The target is an HTH hxlR-type domain-containing protein from Actinomycetes.

Target sequence: MTRSRAHDPNVCGVTAAIAVIDGKWKTGVLWLLESGPQRPGELRRKLPGLSEKVLTQALREMVEDGLVHREVHDVLPLKTVYSLTDFGRELSELLGPLSDWGHRRLERLAAS

Starting nanobody sequence: EVQLVESGGGVVQPGGSLRLSCAASGFDVEYSDLYWYRQAAGIERELIASIDSFAITIYVDSVKGRFTISRDNSENTMYLQMNSLRAEDTGLYYCAKRDMNIEYDDENDPDNLYWGQGTLVTVSS

A model of the two together, with the target as the first chain:
């Protein structure tokens, strides 16, 4: 049996990693959570232009992807705090060198 | 603009049931933390139940097992199913939405919520 090993995006590690941080806001959320657990209002305040809906969608996806832990105090009134999982922290650390590269790109664009 | 409109209140006998509705506009119920409060005559409003954006529900002990929050995202409406009603459940029922923009304040402080106008539930024989 001969078959071409098509490059399935779901088996490519780089593509899989990019998929969990796609969109405008998830890298910002990861960056903010590096400094410790935060409440959703704090995250929203620190990311200007981020709507309640978009933040909630991003956090829901990041929890589902195993990057963020959501702690809910089982009392009324509800109190919710978000933090990085170990897996999310690993990804966040890998984004450091990528951020450095991105800053150099921004400098190249500004020098034009 | 955020608006909440309660309906479904009425008069019911002890042991009876009612379903309250909270029609929302200006936001999506799916992505919000929402609450039910009640206010008996002469008493401050009390938080009795909540549903969050992950569909986690929490109830005070006095209603647990008798009341159920749910939502219909396509109708943008939250509900409170009230079963086994008692005389002490009589009061004005409000739905409320948390304002995620509030900083440094208690995020569940009643002064920091968006409120509906209330719907009256009377449980009497």
């Amino acid at each position: 049996m001969t078959r071409s090993r098509a490059h399935d995006p779901n088996v490519c590690g780089v593509t899989a990693a990019i998929a969990v941080i796609d969109g405008k806001w998830k890298t910002g959320v990861l960056w903010l959570l590096e400094s410790g657990p935060q409440r959703p209002g704090e995250l929203r305040r620190k990311l200007p232009g981020l709507s309640e809906k978009v933040l909630t969608q991003a956090l829901r996806e990041m929890v589902e992807d195993g990057l963020v832990h959501r702690e809910v105090h089982d009392v009324l009134p509800l109190k919710t705090v978000y933090s990085l999982t170990d897996f999310g922290r690993e990804l966040s650390e890998l984004l450091g060198p990528l951020s450095d590269w991105g800053h150099r790109r921004l400098e190249r664009l500004a020098a034009s | 603009e955020v608006q909440l409109v309660e309906s479904g209140g009425g008069v019911v006998q002890p042991g009876g049931s009612l379903r309250l509705s909270c029609a929302a506009s200006g936001f999506d119920v799916e992505y919000s933390d929402l609450y039910w409060y009640r206010q008996a005559a002469g008493i401050e409003r009390e938080l009795i139940a909540s549903i969050d954006s992950f569909a986690i529900t929490i109830y005070v002990d006095s209603v647990k097992g008798r009341f159920t929050i749910s939502r219909d995202n396509s109708e943008n409406t939250m509900y409170l199913q009230m079963n086994s009603l008692r005389a002490e459940d009589t009061g004005l029922y409000y739905c409320a939405k948390r304002d995620m923009n509030i900083e440094y304040d208690d995020e569940n402080d009643p002064d920091n919520l968006y409120w509906g106008q209330g719907t009256l539930v009377t449980v009497s024989s």

Nothing here is measured in a lab: every structure and every outcome is a computed prediction.

We begin with Y59L, numbering sequentially along each chain rather than by an antibody scheme. The binder's Tyr59, in CDR2, only grazes the target's Leu76. With leucine there, predicted binding is about the same. Leu59 makes no lasting contact, so the ring probably contributes little, and we stay with the starting design.

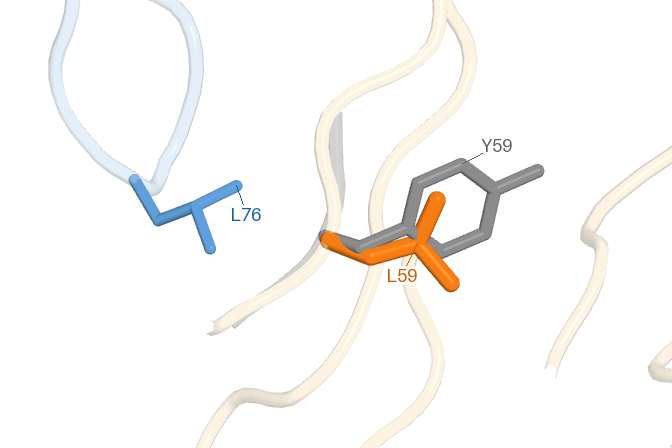
Y59L beside the target's Leu76, with the old side chain in gray, the new one in orange and target residues in blue. Only one of the repeated predictions is pictured each time, with dashes for its possible hydrogen bonds; the discussion ignores those that don't recur across predictions.

In CDR3, E107W replaces a glutamate that forms a salt bridge with the target's Arg39. The modelled interaction holds steady. Trp107 rests against the target's Pro77 and Leu78, and the binder's Asp105 pairs with target Lys79, although its Tyr31 loses a backbone hydrogen bond to target Thr56. Gains and losses may simply cancel. We keep the glutamate.

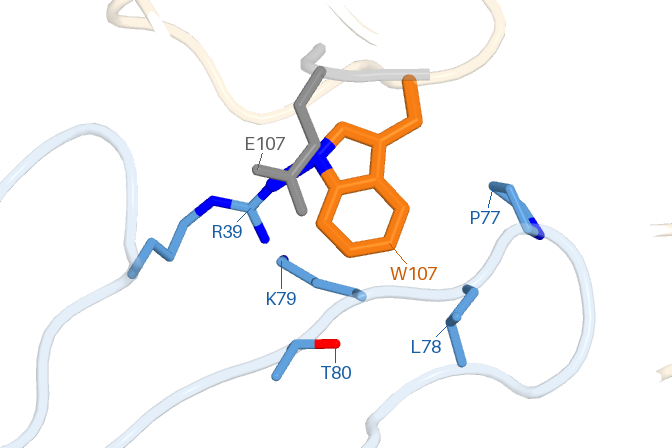
E107W with the target's Arg39 and the stretch from Pro77 to Thr80.

Also in CDR3, Arg98 brushes the target's Pro40 and Glu52, and R98K changes its shape while preserving its charge. No real change in affinity is expected. Lys98 just reaches target Leu78, while the binder's Ser32 hydrogen-bonds to target Glu52 and its Ser50 settles against Leu78. Neither basic side chain seems to do much here, and the mutation is set aside.

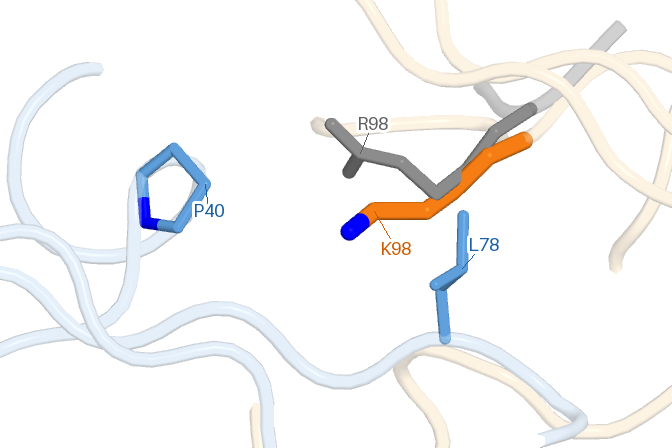
R98K near the target's Pro40 and Leu78.

Over in CDR1, Asp28 makes a salt bridge with Lys53 on a target helix. What happens with D28W? Predicted binding stays where it was. The tryptophan lies against the same lysine, and the binder's Ser32 gains a hydrogen bond to target Glu52. Either these contacts compensate or the charge pair is worth little. Asp28 stays.

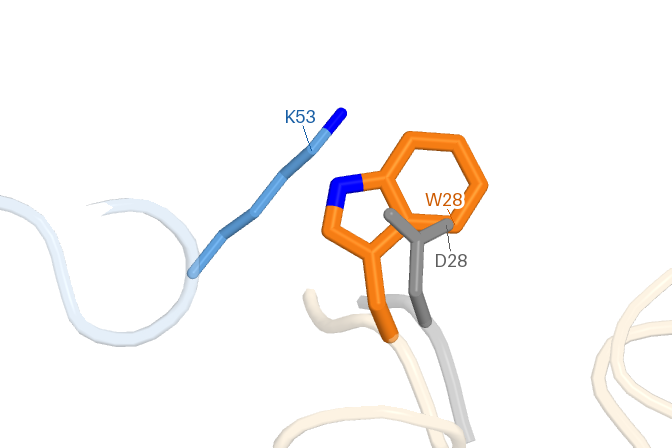
D28W next to the target's Lys53.

The next variant combines E30Y in CDR1 with S53Y in CDR2. Both original residues make backbone hydrogen bonds to the target's Arg60, and Glu30 also forms a salt bridge with it. The modelled interaction gets weaker, so we take neither mutation. The backbone bonds survive, and Tyr53 adds contact with target Thr56 and a hydrogen bond to target Tyr82, but the salt bridge is gone. The cost could come from that lost charge or from bulk at position 53; the pair cannot tell us which.

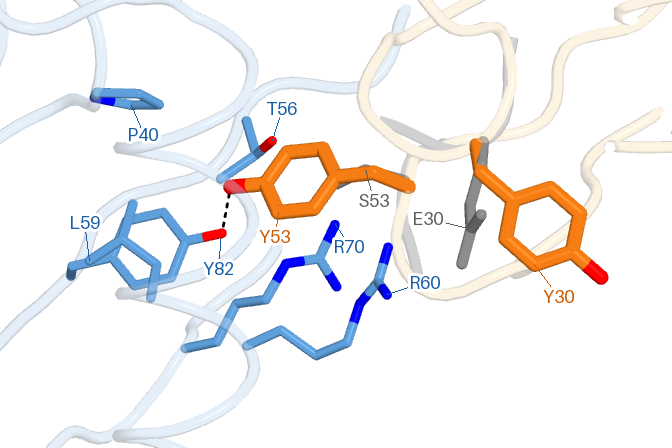
E30Y and S53Y among target residues including Thr56, Arg60 and Tyr82.

Now we change Ser53 alone, with its backbone bond to target Arg60, by making S53R. Predicted binding is far weaker, and the binder can no longer be placed reliably on the target. That leaves no contacts to read, but a long, positive side chain plausibly fits badly near the target's Arg60 and Arg70. Both variants at this position are consistent with a need for something small, and we keep serine.

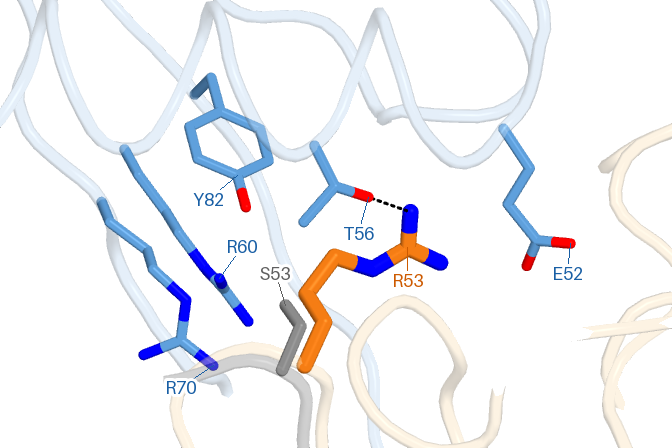
S53R with the target's Glu52, Thr56, Arg60, Arg70 and Tyr82.

Back in CDR3, Asn101 hydrogen-bonds to the target's Arg44. N101D gives it a negative charge in nearly the same shape. This mutation is expected to enhance affinity. Asp101 lies against Arg44, forms a salt bridge with it and adds a backbone hydrogen bond to target Arg45. Nearby, the binder's Tyr104 bonds to the backbone of target Thr80, while its Glu107 leaves target Arg39 for Pro77. An acid probably suits this arginine-bearing helix better than a neutral amide does. The variant becomes the best design so far, and we build on it.

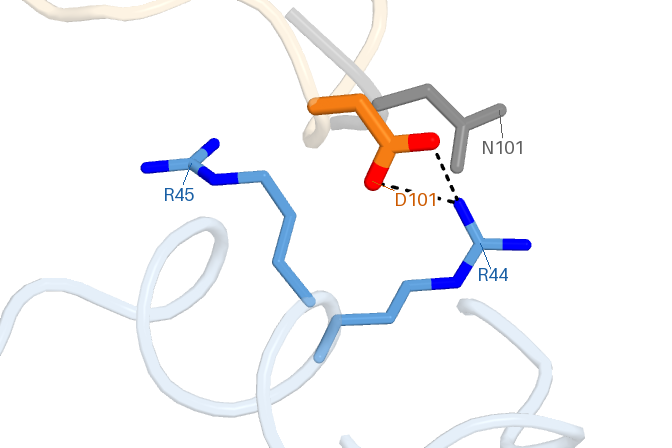
N101D facing the target's Arg44 and Arg45.

On that background come S32N and D101I together. Ser32, in CDR1, lightly touches target Glu52, and Asp101 has the bonds to target Arg44 and Arg45 that we just saw. Here predicted binding is weaker. Asn32 remains as marginal as the serine, while Ile101 still meets Arg44 but makes no polar bonds, and the binder's Tyr104 lets go of target Lys79 and Thr80. Losing the acid is the likelier cause, though it is not isolated. Both mutations are dropped.

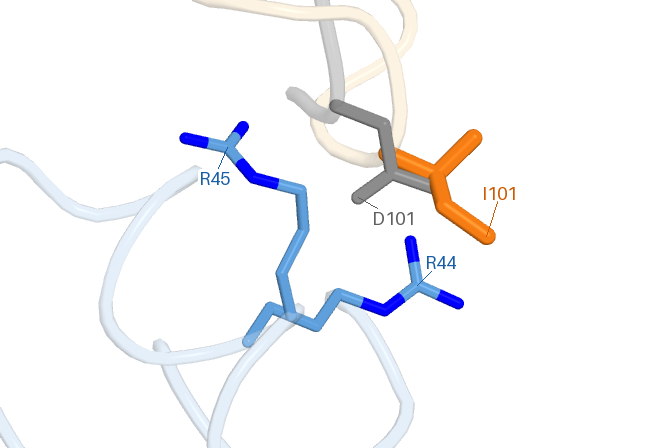
D101I alongside the target's Arg44 and Arg45.

I56W and N108W put large rings at lightly engaged positions: Ile56 in CDR2 skims the target's Arg70 and Leu78, and Asn108 in CDR3 skims its Pro77. The modelled interaction is essentially unchanged. Trp56 now sits against Leu78 and Trp108 against Pro77, while the binder's Asp99 comes close to the similarly charged target Glu52. More contact apparently need not mean a better interface, and neither ring is kept.

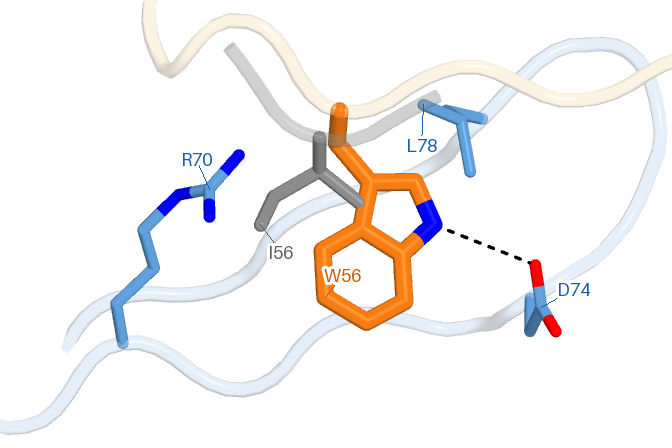
I56W with the target's Arg70, Asp74 and Leu78.

Ile58, in CDR2, lies against Val75, Leu76 and Leu78 in a hydrophobic target loop. I58V shortens it by one carbon, which makes no appreciable difference to predicted binding. Valine reaches the same residues, so the extra carbon looks dispensable. We continue with isoleucine.

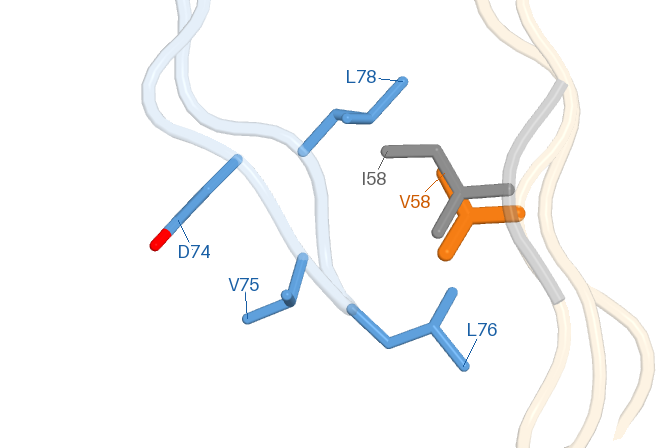
I58V against the target's Val75, Leu76 and Leu78.

Y104I removes a CDR3 ring that contacts the target's Arg39 and Lys79 and hydrogen-bonds to the backbone of its Thr80. Expected affinity is about the same. Ile104 has no consistent partner, but the binder's Glu107 regains its salt bridge with target Arg39, which may offset the loss. Tyr104 remains in the design.

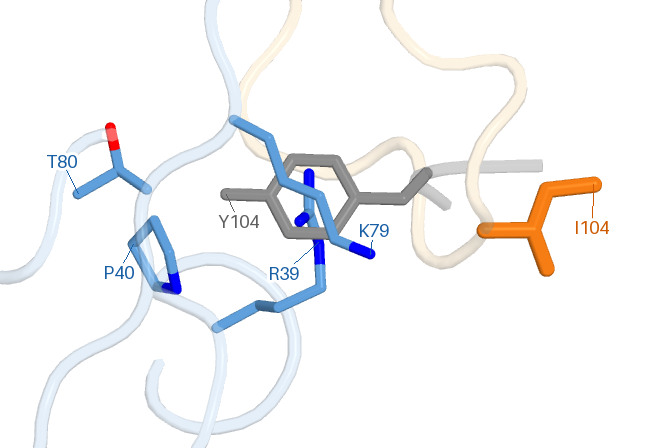
Y104I near the target's Arg39, Lys79 and Thr80.

Next, D28W returns in the company of D52W. Asp28 pairs with target Lys53, while Asp52, in CDR2, forms a salt bridge with target Arg70 and leans on Leu78. The combination is expected to reduce affinity sharply, and it yields no trustworthy bound arrangement. Because D28W alone makes little difference in the starting design, suspicion falls on D52W, which removes Arg70's partner and adds considerable bulk. We retain both aspartates.

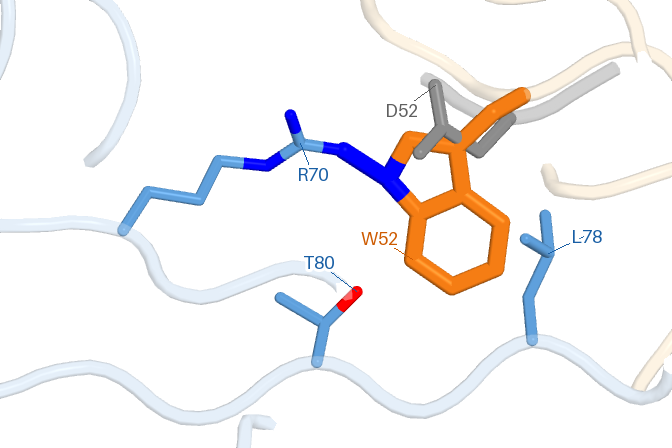
D52W with the target's Arg70, Leu78 and Thr80.

Consider S50L in CDR2 together with R98Y in CDR3. Ser50 has only glancing contact with the target's Leu76 and Leu78, as does Arg98 with its Glu52. The modelled interaction gets stronger. Leu50 nestles against both leucines, Tyr98 hydrogen-bonds to target Arg39, and the binder's Glu107 pairs with that arginine again, although the hydrogen bonds to target Arg45 and Thr80 disappear. Better hydrophobic packing could be responsible, as could replacing a positive charge with a partner for Arg39. Both mutations join N101D in the best design so far.

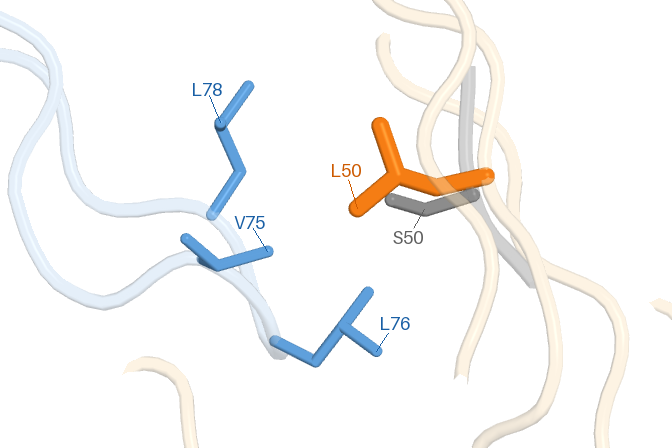
S50L beside the target's Val75, Leu76 and Leu78.

L50S now undoes the leucine that meets target Leu76 and Leu78, while L113Y changes a CDR3 residue with no regular target contact. Predicted binding hardly moves. Ser50 still contacts Leu78, Tyr113 grazes target Pro77, and the binder's Asp33 also reaches Leu78. This hints that Tyr98 matters more than Leu50 in the preceding gain, but Tyr113 could be masking a loss. We carry on with Leu50 and Leu113.

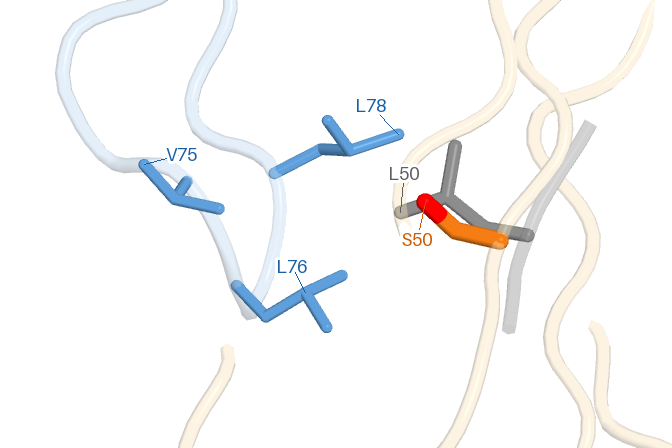
L50S with the target's Val75, Leu76 and Leu78.

We revisit the binder's Ile58, which now rests on target Val75 and Leu76, and move its branch point with I58L. The modelled interaction is neither stronger nor weaker. Leu58 loses steady contact with the target, so this position probably bears little of the load, in keeping with the valine result. The mutation is not kept.

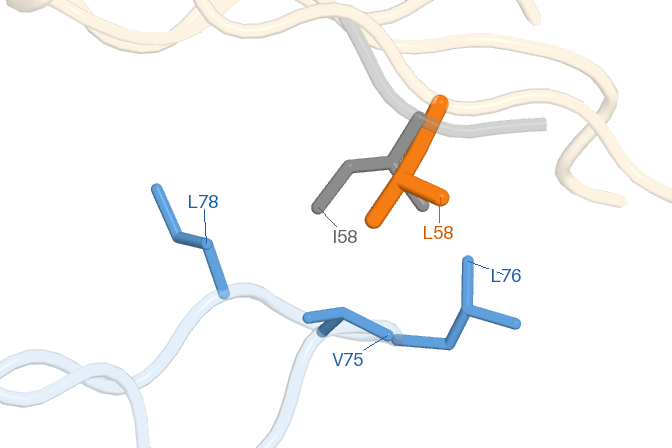
I58L near the target's Val75, Leu76 and Leu78.

Asp109, in CDR3, has no persistent contact with the target, and D109P turns it into proline. Predicted binding is far stronger. Pro109 itself only brushes the target's Leu76 and Pro77, too little to explain the effect. Around it, the binder's Tyr104 settles on Pro77 and hydrogen-bonds to its backbone, and Asp101 recovers its backbone bond to target Arg45. Meanwhile, the binder's Asp28 and Glu107 lose their salt bridges. Proline restricts the backbone, so it may hold CDR3 in a shape that suits the target loop. This becomes the best design so far.

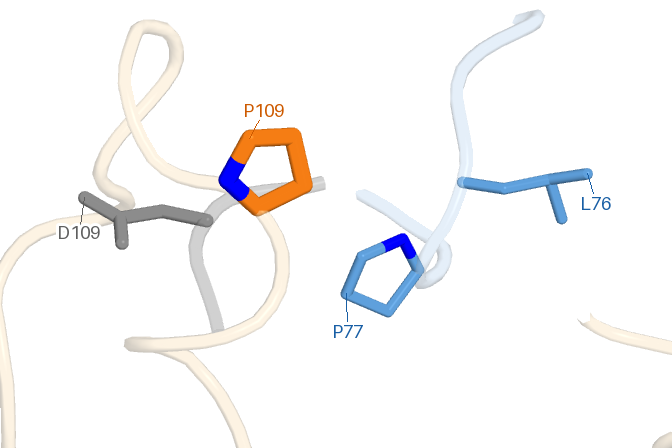
D109P by the target's Leu76 and Pro77, with the old binder laid onto the new pose.

In CDR1, Tyr31 lies across the target's Lys53, Thr56 and Arg60, with a backbone hydrogen bond to Thr56. With Y31L, the modelled interaction gets weaker. Leucine keeps contact with Lys53 and Thr56 but loses Arg60 and the hydrogen bond, and the return of the salt bridge from binder Asp28 does not make up for it. The broader ring probably spans this helix better, so it stays.

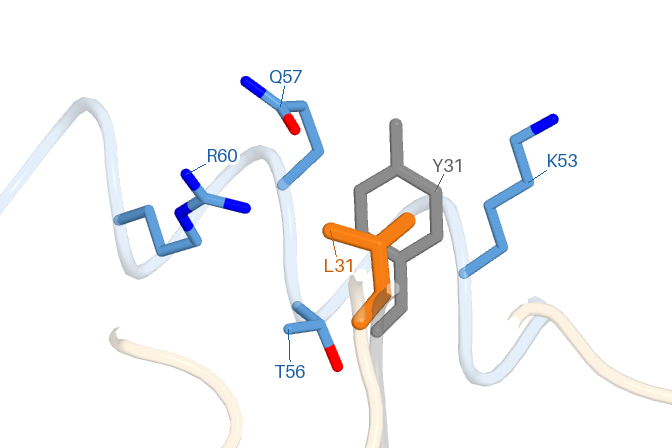
Y31L against the target's Lys53, Thr56, Gln57 and Arg60.

N112L makes a CDR3 residue hydrophobic where it sits against the target's Pro77. The mutation is expected to reduce affinity. Leu112 fails to maintain that contact, the binder's Tyr104 also comes away from Pro77, and its Asp106 loses a salt bridge with target Lys79. Such scattered losses suggest that asparagine supports the shape of CDR3, and we leave it in place.

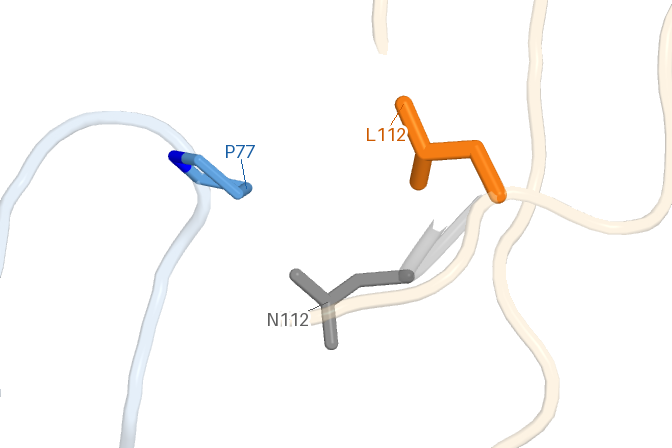
N112L next to the target's Pro77.

D52G strips away the CDR2 side chain that pairs with the target's Arg70. Predicted binding becomes far weaker. Gly52 has only a faint contact with target Leu78, and the binder's Asn112 and Leu113 lose their hold on target Pro77, as does the hydrogen bond from Tyr104. Bulk cannot be blamed this time. Together with the variant containing D52W, this points to the salt bridge as an anchor, though glycine's flexibility may also contribute. Asp52 stays.

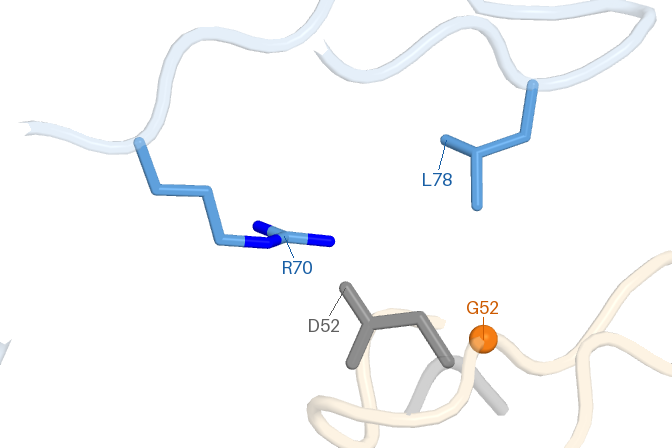
D52G with the target's Arg70 and Leu78.

The best design overall therefore carries S50L, R98Y, N101D and D109P. Its predicted binding is far stronger than that of the start, and its interface is modelled with confidence.

Final nanobody sequence: EVQLVESGGGVVQPGGSLRLSCAASGFDVEYSDLYWYRQAAGIERELIALIDSFAITIYVDSVKGRFTISRDNSENTMYLQMNSLRAEDTGLYYCAKYDMDIEYDDENPPDNLYWGQGTLVTVSS

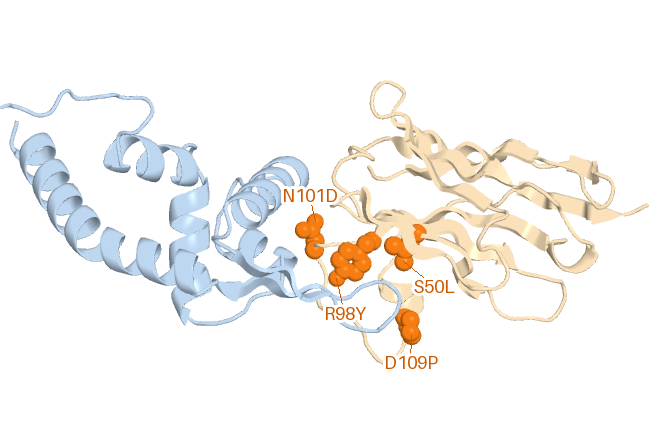
The whole final complex, with the target in pale blue, the binder in pale orange and side chains that differ from the start as orange spheres.

So what does this target want from a binder? The predictions favor acids facing its arginines, most clearly binder Asp52 at target Arg70 and Asp101 at Arg44. The final model also pairs binder Glu30, Asp106 and Lys97 with target Arg60, Lys79 and Glu52, respectively, though none is tested alone. Not every salt bridge counts equally: those from binder Asp28 and Glu107 appear expendable.

Around the target's Thr56 and Arg60, the predictions favor an aromatic ring at binder position 31 and a small residue at 53, with the untested Phe54 packed alongside. At the target's Leu76 to Leu78 loop, they favor a CDR3 with Pro109 and Asn112, probably for the shape these give it. The binder's Leu50 against that loop and Tyr98 at target Arg39 are favored as a pair, while binder positions 58 and 59 tolerate the substitutions tried.

The changes to avoid in the binder are removing the acid at 52 or 101, putting a large, positive side chain at 53, and substituting leucine at 31 or 112. Adding tryptophans simply to touch more of the target brings no predicted gain.